# Reading the Surface of a HEPN Domain, One Mutant at a Time

## The surface to be covered

The surface at stake centers on a loop rich in proline and arginine, running from Pro60 to Ser68 of the target. Beside it, target helices offer a greasy patch (Leu18, Leu44, Leu47, Ala51, Ala55) and a more polar stretch (Ser91, Arg94, Ser95, Asp98). The target is a SAV-6107-like HEPN domain-containing protein from Micrococcales, and the sequence may be only one domain of it.

Target sequence: MTAAHLRRPPISVAVLDLLGRSHATLESACRSTDASERFRDAHLGALRAAAALVAARTTPSPRSRPRSVWQVLPVVAPELGEWAAFFAACSRQRSVMDRGGHISVRQADDLLRQAEMFLEIVQDQLGVPQTIALPQSITPVRSRVAGA

The binder is a 73-residue minibinder. Its first residues and helix 1 lie along the proline-arginine loop, helix 2 adds a few contacts there, and the loop after helix 2 reaches the target's helices.

Starting binder: YEEWFKSSSLEEIEEVFKGMEGEPEVADPTFKGLSKEVLKRIIEALKRLEKKEDSESARRFRKFFEEKLREAE

This is the structural model for those sequences.
């Protein structure tokens, strides 16, 4: 065990994989032409980023009770508590969408922007360098509705 | 997680996955190294949860754990 002399554990393959999948999912959201798909992918990208940070900072014991990523995140990173609450609320909105609820282009674009910021924050917290920046421009959704 | 799942009732396991709604996409890095016994127990709890609540999240978790069980066999 070398973590003690380094003051932080090495970043596992699982953590790096989650960050990579988060990045890929957000790239997919950037290229999407459907607002519901963009919203879903943006939320999933944020979820994977949060899971990466949780995985890096916790080691569950055999007796640990599993908990939602959004419940664990403020424990391991109190400064991200408002982010956890925000994305937890987005999970509930995603459930409404799955039952036929509507999502606007603005809501999808706003969530994507927030998820991109969140991934950057998580990468900074983990000391993982940005390998490739996310696209600066987002492919316009077919029904690009201003103010939605 | 192994010992918690072994010692918990099916109802307690159901409550865990109910609280993790929307998170099956991160199940792989979260639930590693679980025994066949525990996997079967989780699957049973998820089947019960699916019936009680018609939960898409529970269905996705169940499919994940069924795949893990097949890999372990």

All structures here are modelled, and computation, not experiment, judged whether each mutation helped, hurt or made no difference. Each mutant is built on the running best, the strongest design so far.

## The binder's first residues

Q: What does Tyr1→Phe do? Tyr1, in the loop before helix 1, packs against the target's Pro60, Ser64, Arg65 and Pro66, and its backbone hydrogen-bonds with Ser61.

A: Predicted affinity is higher, and Phe1 joins the running best. Phe1 keeps the same packing and adds a backbone hydrogen bond with the target's Pro62. The contacts are so alike that they hardly explain the gain; the chemical difference is one lost hydroxyl group.

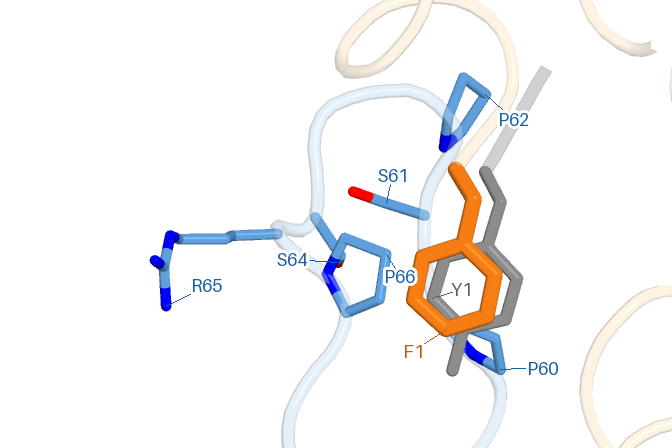
Tyr1→Phe, with the old side chain in gray, the new one in orange and target residues including Pro60, Arg65 and Pro66 in blue. Here and below, any dashes link polar atoms that lie close in one sampled model; only those that persist from model to model count as bonds in the text.

Q: What if the binder takes Phe1→Leu, Glu3→Tyr, Trp4→Tyr and Gly22→Leu together? Phe1 and Trp4 pack along the target's loop, Trp4 against Arg63, Ser64, Arg65 and Pro66. Glu3 sits over Pro62 and Arg63, while Gly22 only grazes Leu47 and Arg94.

A: The mutant ranks far worse, and the running best stands. The model no longer settles on a reliable way of binding, so there are no new contacts to read. Two large aromatic side chains shrink at once, which may cost packing, but the four mutations can't be separated.

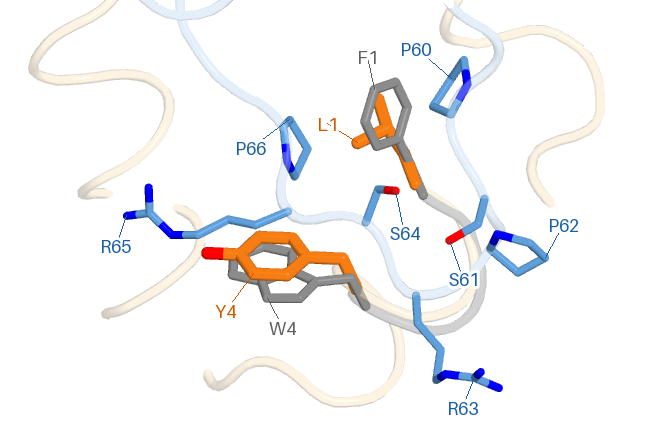
Phe1→Leu and Trp4→Tyr, laid onto the earlier design's pose, near the target's Pro62, Arg63, Arg65 and Pro66.

Q: How does the binder respond to Phe1→Tyr, Val16→Ala, Gly22→His and Pro29→Val? Val16, on helix 2, packs against the target's Arg65 and Pro66. Pro29, in the following loop, touches Leu18; Phe1 and Gly22 are as before.

A: Predicted binding is essentially unchanged, so the mutations are not carried forward. Tyr1 repeats Phe1's contacts, Ala16 makes only slight ones, and Val29 stays on Leu18. His22 packs against the target's Ser91 and Arg94 and hydrogen-bonds to Ser95 and to the backbone of Ser91. These new contacts may offset the smaller side chain at 16.

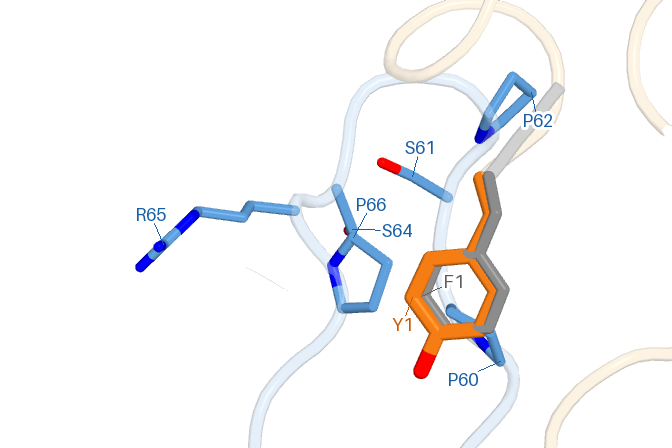
Phe1→Tyr beside the target's Pro60, Ser61, Pro62, Ser64, Arg65 and Pro66.

## Helix 2 and the loop that follows

Q: Can the binder absorb Glu2→Ile, Met20→Gln, Glu21→Asn and Phe31→Val? Glu2 makes a backbone hydrogen bond with the target's Pro62. Met20, on helix 2, packs against Arg67 and Ser68, Glu21 hydrogen-bonds to Ser95, and Phe31 packs against Pro66.

A: The modelled interaction gets much weaker, and the running best is kept. No dependable pose emerges. Asn21 is uncharged and shorter than Glu21, and Val31 is smaller than Phe31, so lost contacts are a plausible cause, though not one that can be pinned to a position.

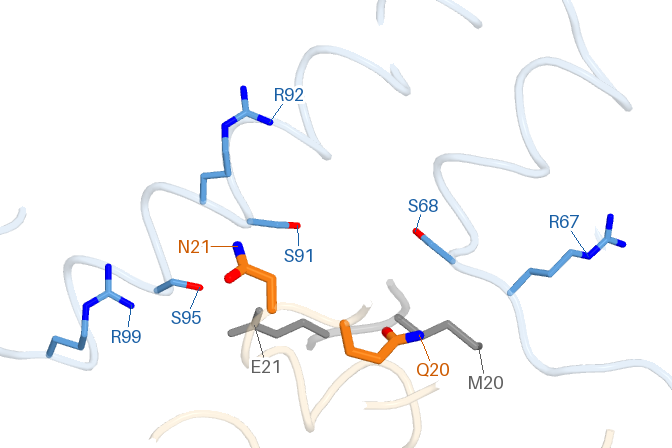
Met20→Gln and Glu21→Asn near the target's Arg67, Ser68 and Ser95.

Q: What does Pro29→Val do by itself? Pro29 packs against the target's Leu18.

A: It ranks about level with the running best, which stays as it is. Val29 still packs against Leu18, and the binder's neighboring Asp28 gains a salt bridge with the target's Arg21. One nonpolar side chain replacing another probably suits a leucine equally well.

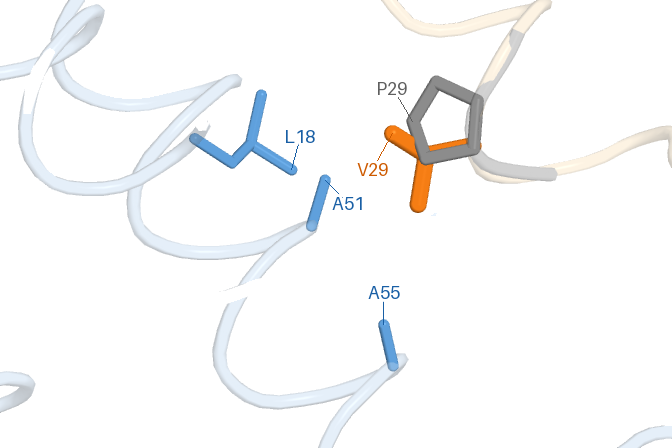
Pro29→Val beside the target's Leu18, Ala51 and Ala55.

Q: And Glu3→Leu, Trp4→Phe, Gly19→Pro and Glu21→Gly? Glu3 and Trp4 each make a backbone hydrogen bond with the target's Pro62 besides their packing. Gly19, on helix 2, lies close to Ser68, and Glu21 holds its hydrogen bond to Ser95.

A: Predicted binding is sharply reduced, leaving the running best in place. The model again finds no trustworthy pose. Proline tends to disturb helices, so Pro19 is one suspect, but the other three mutations are equally open to blame.

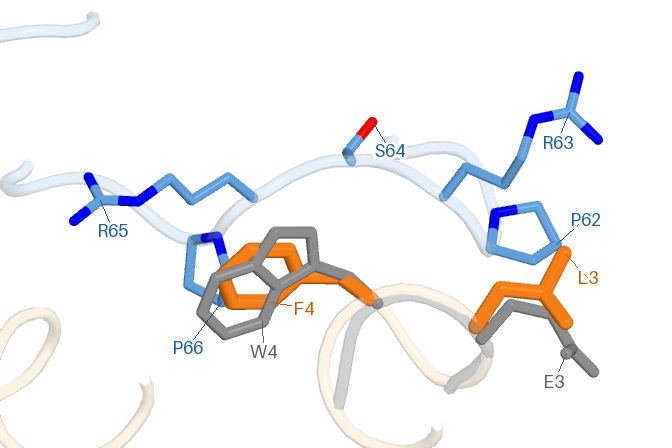
Glu3→Leu and Trp4→Phe, laid onto the earlier design's pose, near the target's Pro62, Arg63, Arg65 and Pro66.

Q: Would Trp4→Asp, Met20→Asp, Glu23→Gln and Pro29→Thr suit an arginine-rich surface? Trp4 and Met20 pack against the target's loop. Glu23 packs against Leu47, Ser68 and Val69, and hydrogen-bonds to Ser68 and to the backbone of Val69. Pro29 sits on Leu18.

A: The modelled interface deteriorates badly, and the running best holds. No clear pose survives. Extra negative charge near arginines evidently doesn't rescue this combination; the loss of nonpolar packing at 4 and 20 may outweigh it.

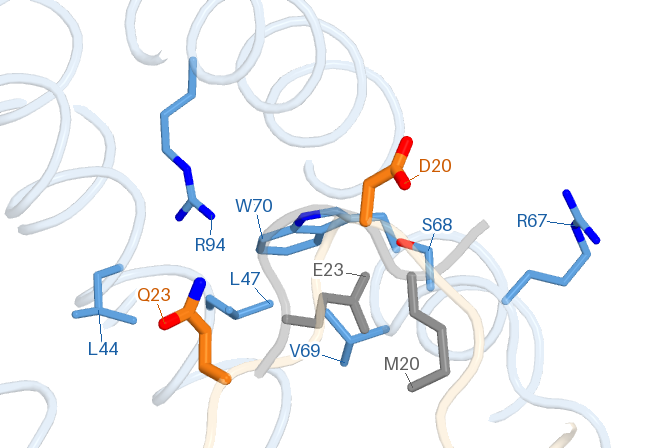
Met20→Asp and Glu23→Gln near the target's Leu47, Arg67, Ser68 and Val69.

Q: Can an unused position be put to work with Thr30→Phe? Thr30, in the loop, has no steady contact with the target.

A: This single mutation ranks far worse, so Thr30 remains in the running best. Phe30 does pack against the target's Ala51, Val54, Ala55 and Pro60, and the binder's Glu23 gains a salt bridge with Arg94. Yet Glu21 loses its hydrogen bond to Ser95, and Glu23 loses its contacts with Ser68. The bulky ring probably gains its place at its neighbors' expense.

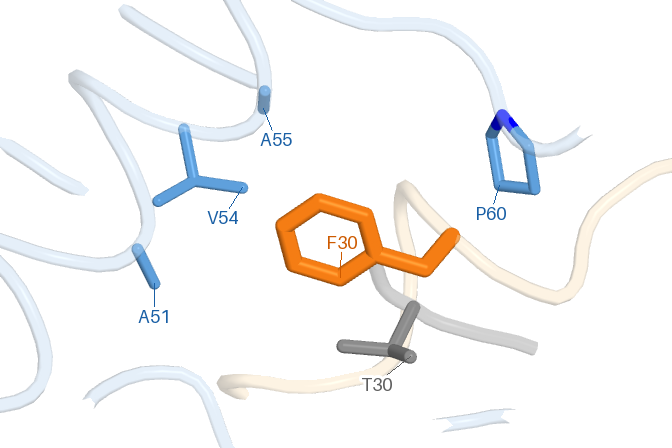
Thr30→Phe beside the target's Ala51, Val54, Ala55 and Pro60.

## Helix 1 along the proline-arginine loop

Q: What does Trp4→Lys do alone? Trp4 packs against the target's Arg63, Ser64, Arg65 and Pro66, and its backbone hydrogen-bonds with Pro62.

A: Predicted affinity is far lower, and the running best keeps Trp4. The binding pose is no longer modelled with confidence. Here one position is isolated: lysine lacks the aromatic ring and brings positive charge toward arginines, either of which could hurt.

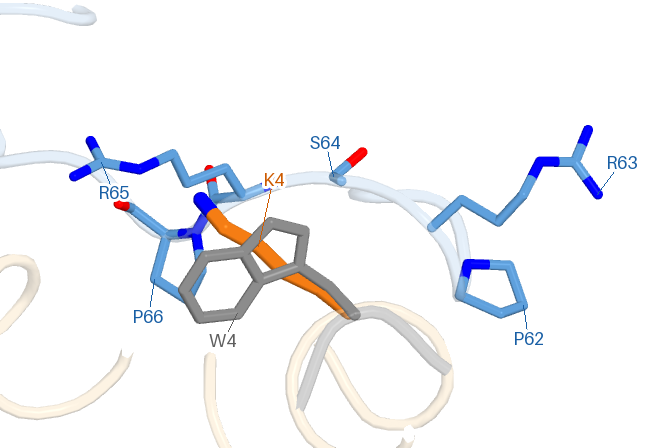
Trp4→Lys, laid onto the earlier design's pose, near the target's Pro62, Arg63, Ser64, Arg65 and Pro66.

Q: What follows from Phe1→Arg, Glu2→Val, Glu3→Ser and Val26→Ile? The first three residues line the target's loop, and Val26 packs against Leu47, Arg48 and Ala51.

A: The mutant falls far behind the running best, which is unchanged. The binder shifts on the target. Arg1 has no steady contact, Val2 and Ser3 make only slight ones, and Ile26 keeps Leu47 and Arg48 but not Ala51. Glu23 also loses its hydrogen bonds. Arg1 may be repelled by the target's arginines, though the group hides its share.

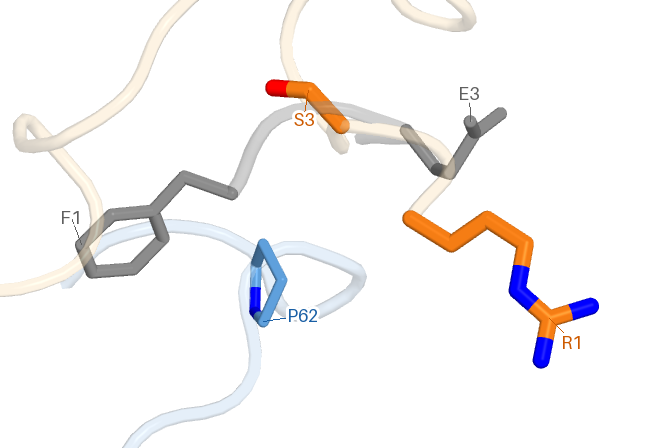
Phe1→Arg and Glu3→Ser near the target's Pro62, with the old binder laid onto the new pose.

Q: How do Val16→Ala, Gly19→Leu, Glu23→Met and Phe31→Thr fare together? Val16 and Phe31 pack against the target's Pro66, Gly19 barely meets Ser68, and Glu23 holds Ser68 and Val69 by hydrogen bonds.

A: The modelled interaction is much weaker, and the running best stays. The pose moves again: Leu19 packs against the target's Val54 and Val72, Met23 touches only Pro62, and Thr31 has no steady contact. Glu21 loses Ser95 as well. Methionine can't replace glutamate's charged, hydrogen-bonding group, which may be part of the cost.

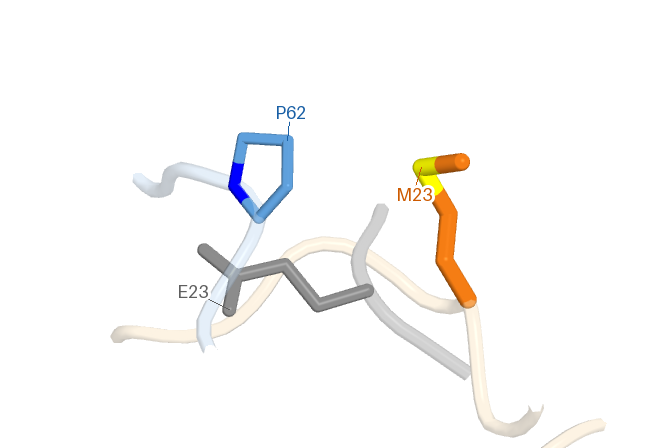
Glu23→Met near the target's Pro62, with the old binder laid onto the new pose.

Q: Do larger aromatics help, in Phe1→Trp, Phe5→Tyr, Val26→Tyr and Phe31→Met? Phe5 and Phe31 both pack against the target's Pro66, Phe1 spans the loop from Pro60 to Pro66, and Val26 rests on Leu47, Arg48 and Ala51.

A: The group ranks far worse, so none of it is adopted. No firm pose is predicted. Added bulk at 1 and 26 may not fit, but the contacts can't show which mutation matters.

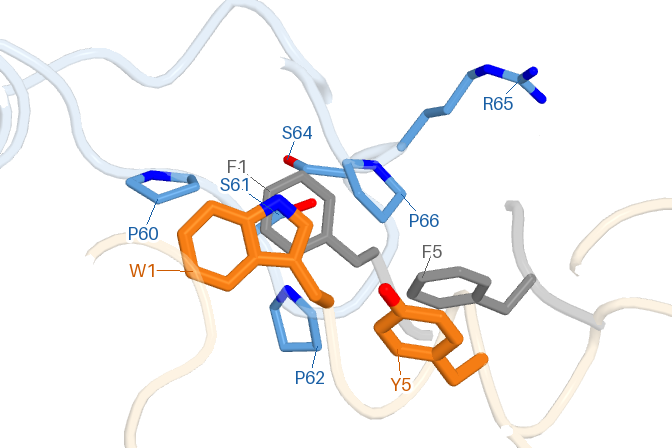
Phe1→Trp and Phe5→Tyr near the target's Pro60, Pro62, Arg65 and Pro66.

## The loop facing Ser91 to Asp98

Q: What do Gly22→His, Pro24→Ala, Asp28→Glu and Pro29→Val bring? Gly22 grazes the target's Leu47 and Arg94, and Pro29 packs against Leu18. Pro24 and Asp28 have no steady contact.

A: The modelled interface improves, and all four mutations enter the running best. His22 packs against the target's Ser91 and Arg94 and hydrogen-bonds to Ser95. Val29 keeps Leu18, while Ala24 and Glu28 still touch nothing steadily. The polar histidine ring is the visible addition, but the gain belongs to the group.

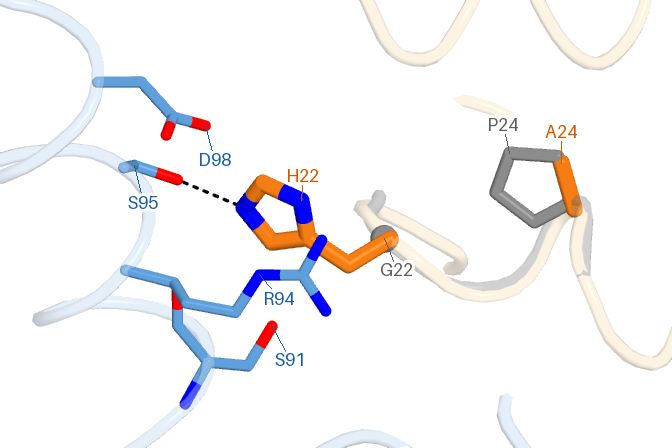
Gly22→His and Pro24→Ala near the target's Ser91, Arg94, Ser95 and Asp98.

Q: Is there room for Phe5→Met, Val16→Leu, Glu21→Ser and His22→Tyr? Phe5 and Val16 pack against the target's Pro66, while Glu21 and His22 both hydrogen-bond to Ser95.

A: Predicted binding drops steeply, and the running best is retained. The model offers no convincing pose. Ser21 is short and uncharged, so it may lose Ser95, but three other mutations came with it.

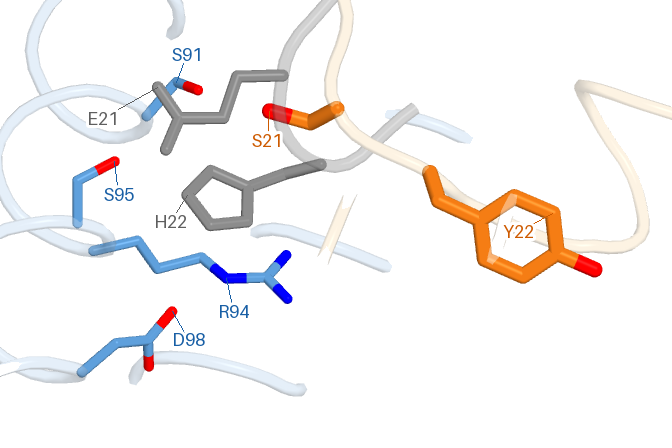
Glu21→Ser and His22→Tyr, laid onto the earlier design's pose, near the target's Ser91, Arg94, Ser95 and Asp98.

Q: What about Glu3→Thr, His22→Gln, Phe31→Val and Lys32→Ile? Glu3 packs against the target's Pro62 and Arg63, His22 meets Ser91, Arg94 and Ser95, and Phe31 packs against Pro66. Lys32 touches nothing steadily.

A: It ranks far below the running best, which carries on unchanged. Thr3 keeps its predecessor's contacts, and Gln22 keeps the packing but not the hydrogen bond to Ser95. Val31 loses the target, and Ile32 never meets it. The binder's Arg60 also comes close to the target's Arg94, a pairing of like charges that may add to the loss.

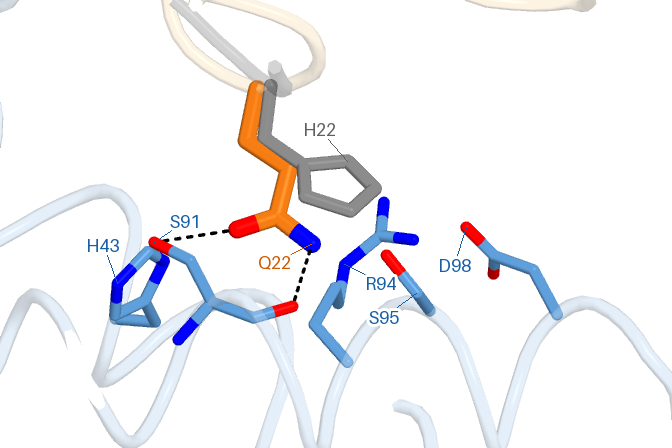
His22→Gln near the target's His43, Ser91, Arg94, Ser95 and Asp98.

Q: Can Glu15→Gln, Val16→Ile, His22→Tyr and Glu23→Trp do better? Glu15 barely reaches the target's Arg65, Val16 packs against Arg65 and Pro66, His22 sits by Ser95, and Glu23 hydrogen-bonds to Ser68 and Val69.

A: Predicted affinity is much lower, and the running best survives. Tyr22 finds plenty to hold, packing against the target's His43 and Arg94 and hydrogen-bonding to Asp98 and the backbone of Ser95. Ile16 keeps its packing. Trp23 still packs against Leu47, Ser68 and Val69 but lacks Glu23's hydrogen bonds, a possible reason for the loss.

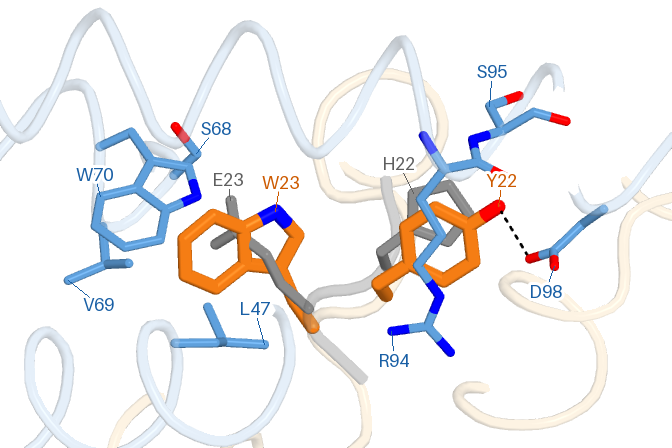
His22→Tyr and Glu23→Trp near the target's Ser68, Val69, Arg94, Ser95 and Asp98.

## Position 1 once more

Q: Does position 1 need its ring, or will Phe1→Thr do? Phe1 packs against the target's Pro60, Ser64, Arg65 and Pro66, with a backbone hydrogen bond to Ser61.

A: Predicted binding is about the same, so Phe1 stays in the running best. Thr1 packs only against Pro66, but its backbone hydrogen-bonds with both Ser61 and Pro62. The binder's Glu25 loses a salt bridge with the target's Arg48. Backbone contacts may make up for much of the lost packing.

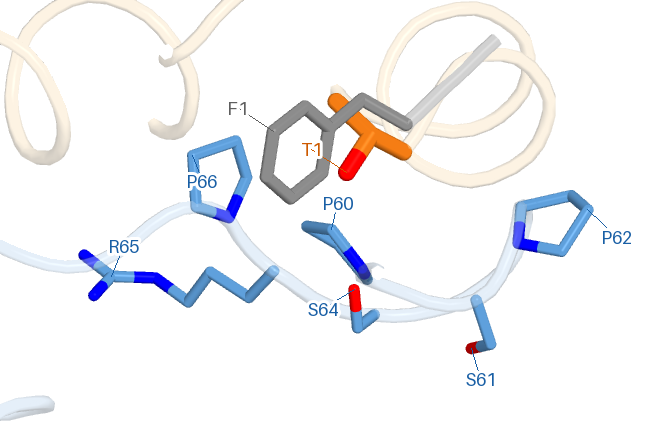
Phe1→Thr near the target's Pro60, Ser61, Pro62, Arg65 and Pro66.

The overall best is therefore the design with Phe1, His22, Ala24, Glu28 and Val29, predicted to bind far better than the start.

Final binder: FEEWFKSSSLEEIEEVFKGMEHEAEVAEVTFKGLSKEVLKRIIEALKRLEKKEDSESARRFRKFFEEKLREAE

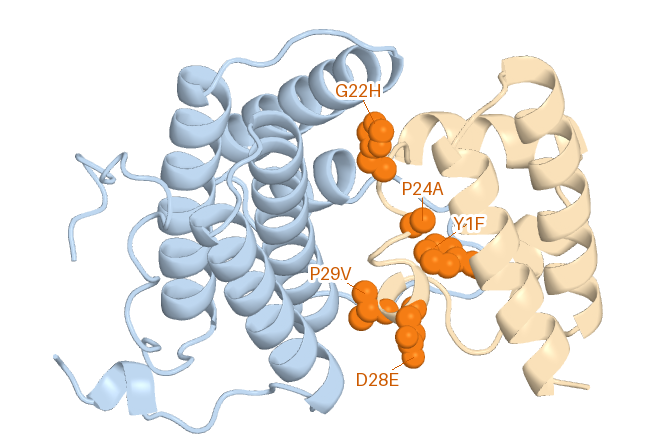
The whole final complex, with the target in pale blue, the binder in pale orange and the side chains that differ from the start as orange spheres.

## What this target wants from a binder

The predictions favor a broad aromatic side chain at position 4, against the target's arginines and Pro66. Trp4→Lys fails alone, and Tyr, Phe and Asp fail there in company. Position 1 is more forgiving: Phe ranks above Tyr, Thr roughly matches Phe, and Arg appears only in a losing group.

Glu21 and Glu23 supply hydrogen bonds to the target's Ser95, Ser68 and Val69. Every group that replaces either one loses, though none isolates it. His22 suits the polar stretch by Ser91 and Ser95, but it won only in company; Leu, Gln and Tyr there all sit in losing groups. Phe31, against Pro66, likewise has no successful replacement, with the same doubt.

Position 29 needs only a modest nonpolar side chain for Leu18, and Pro and Val serve equally. Position 30 is best left small, since Phe there costs more than its new contacts return. The broader caution is to avoid bulk that displaces neighboring contacts, and not to take a longer list of contacts as a sign of stronger predicted binding.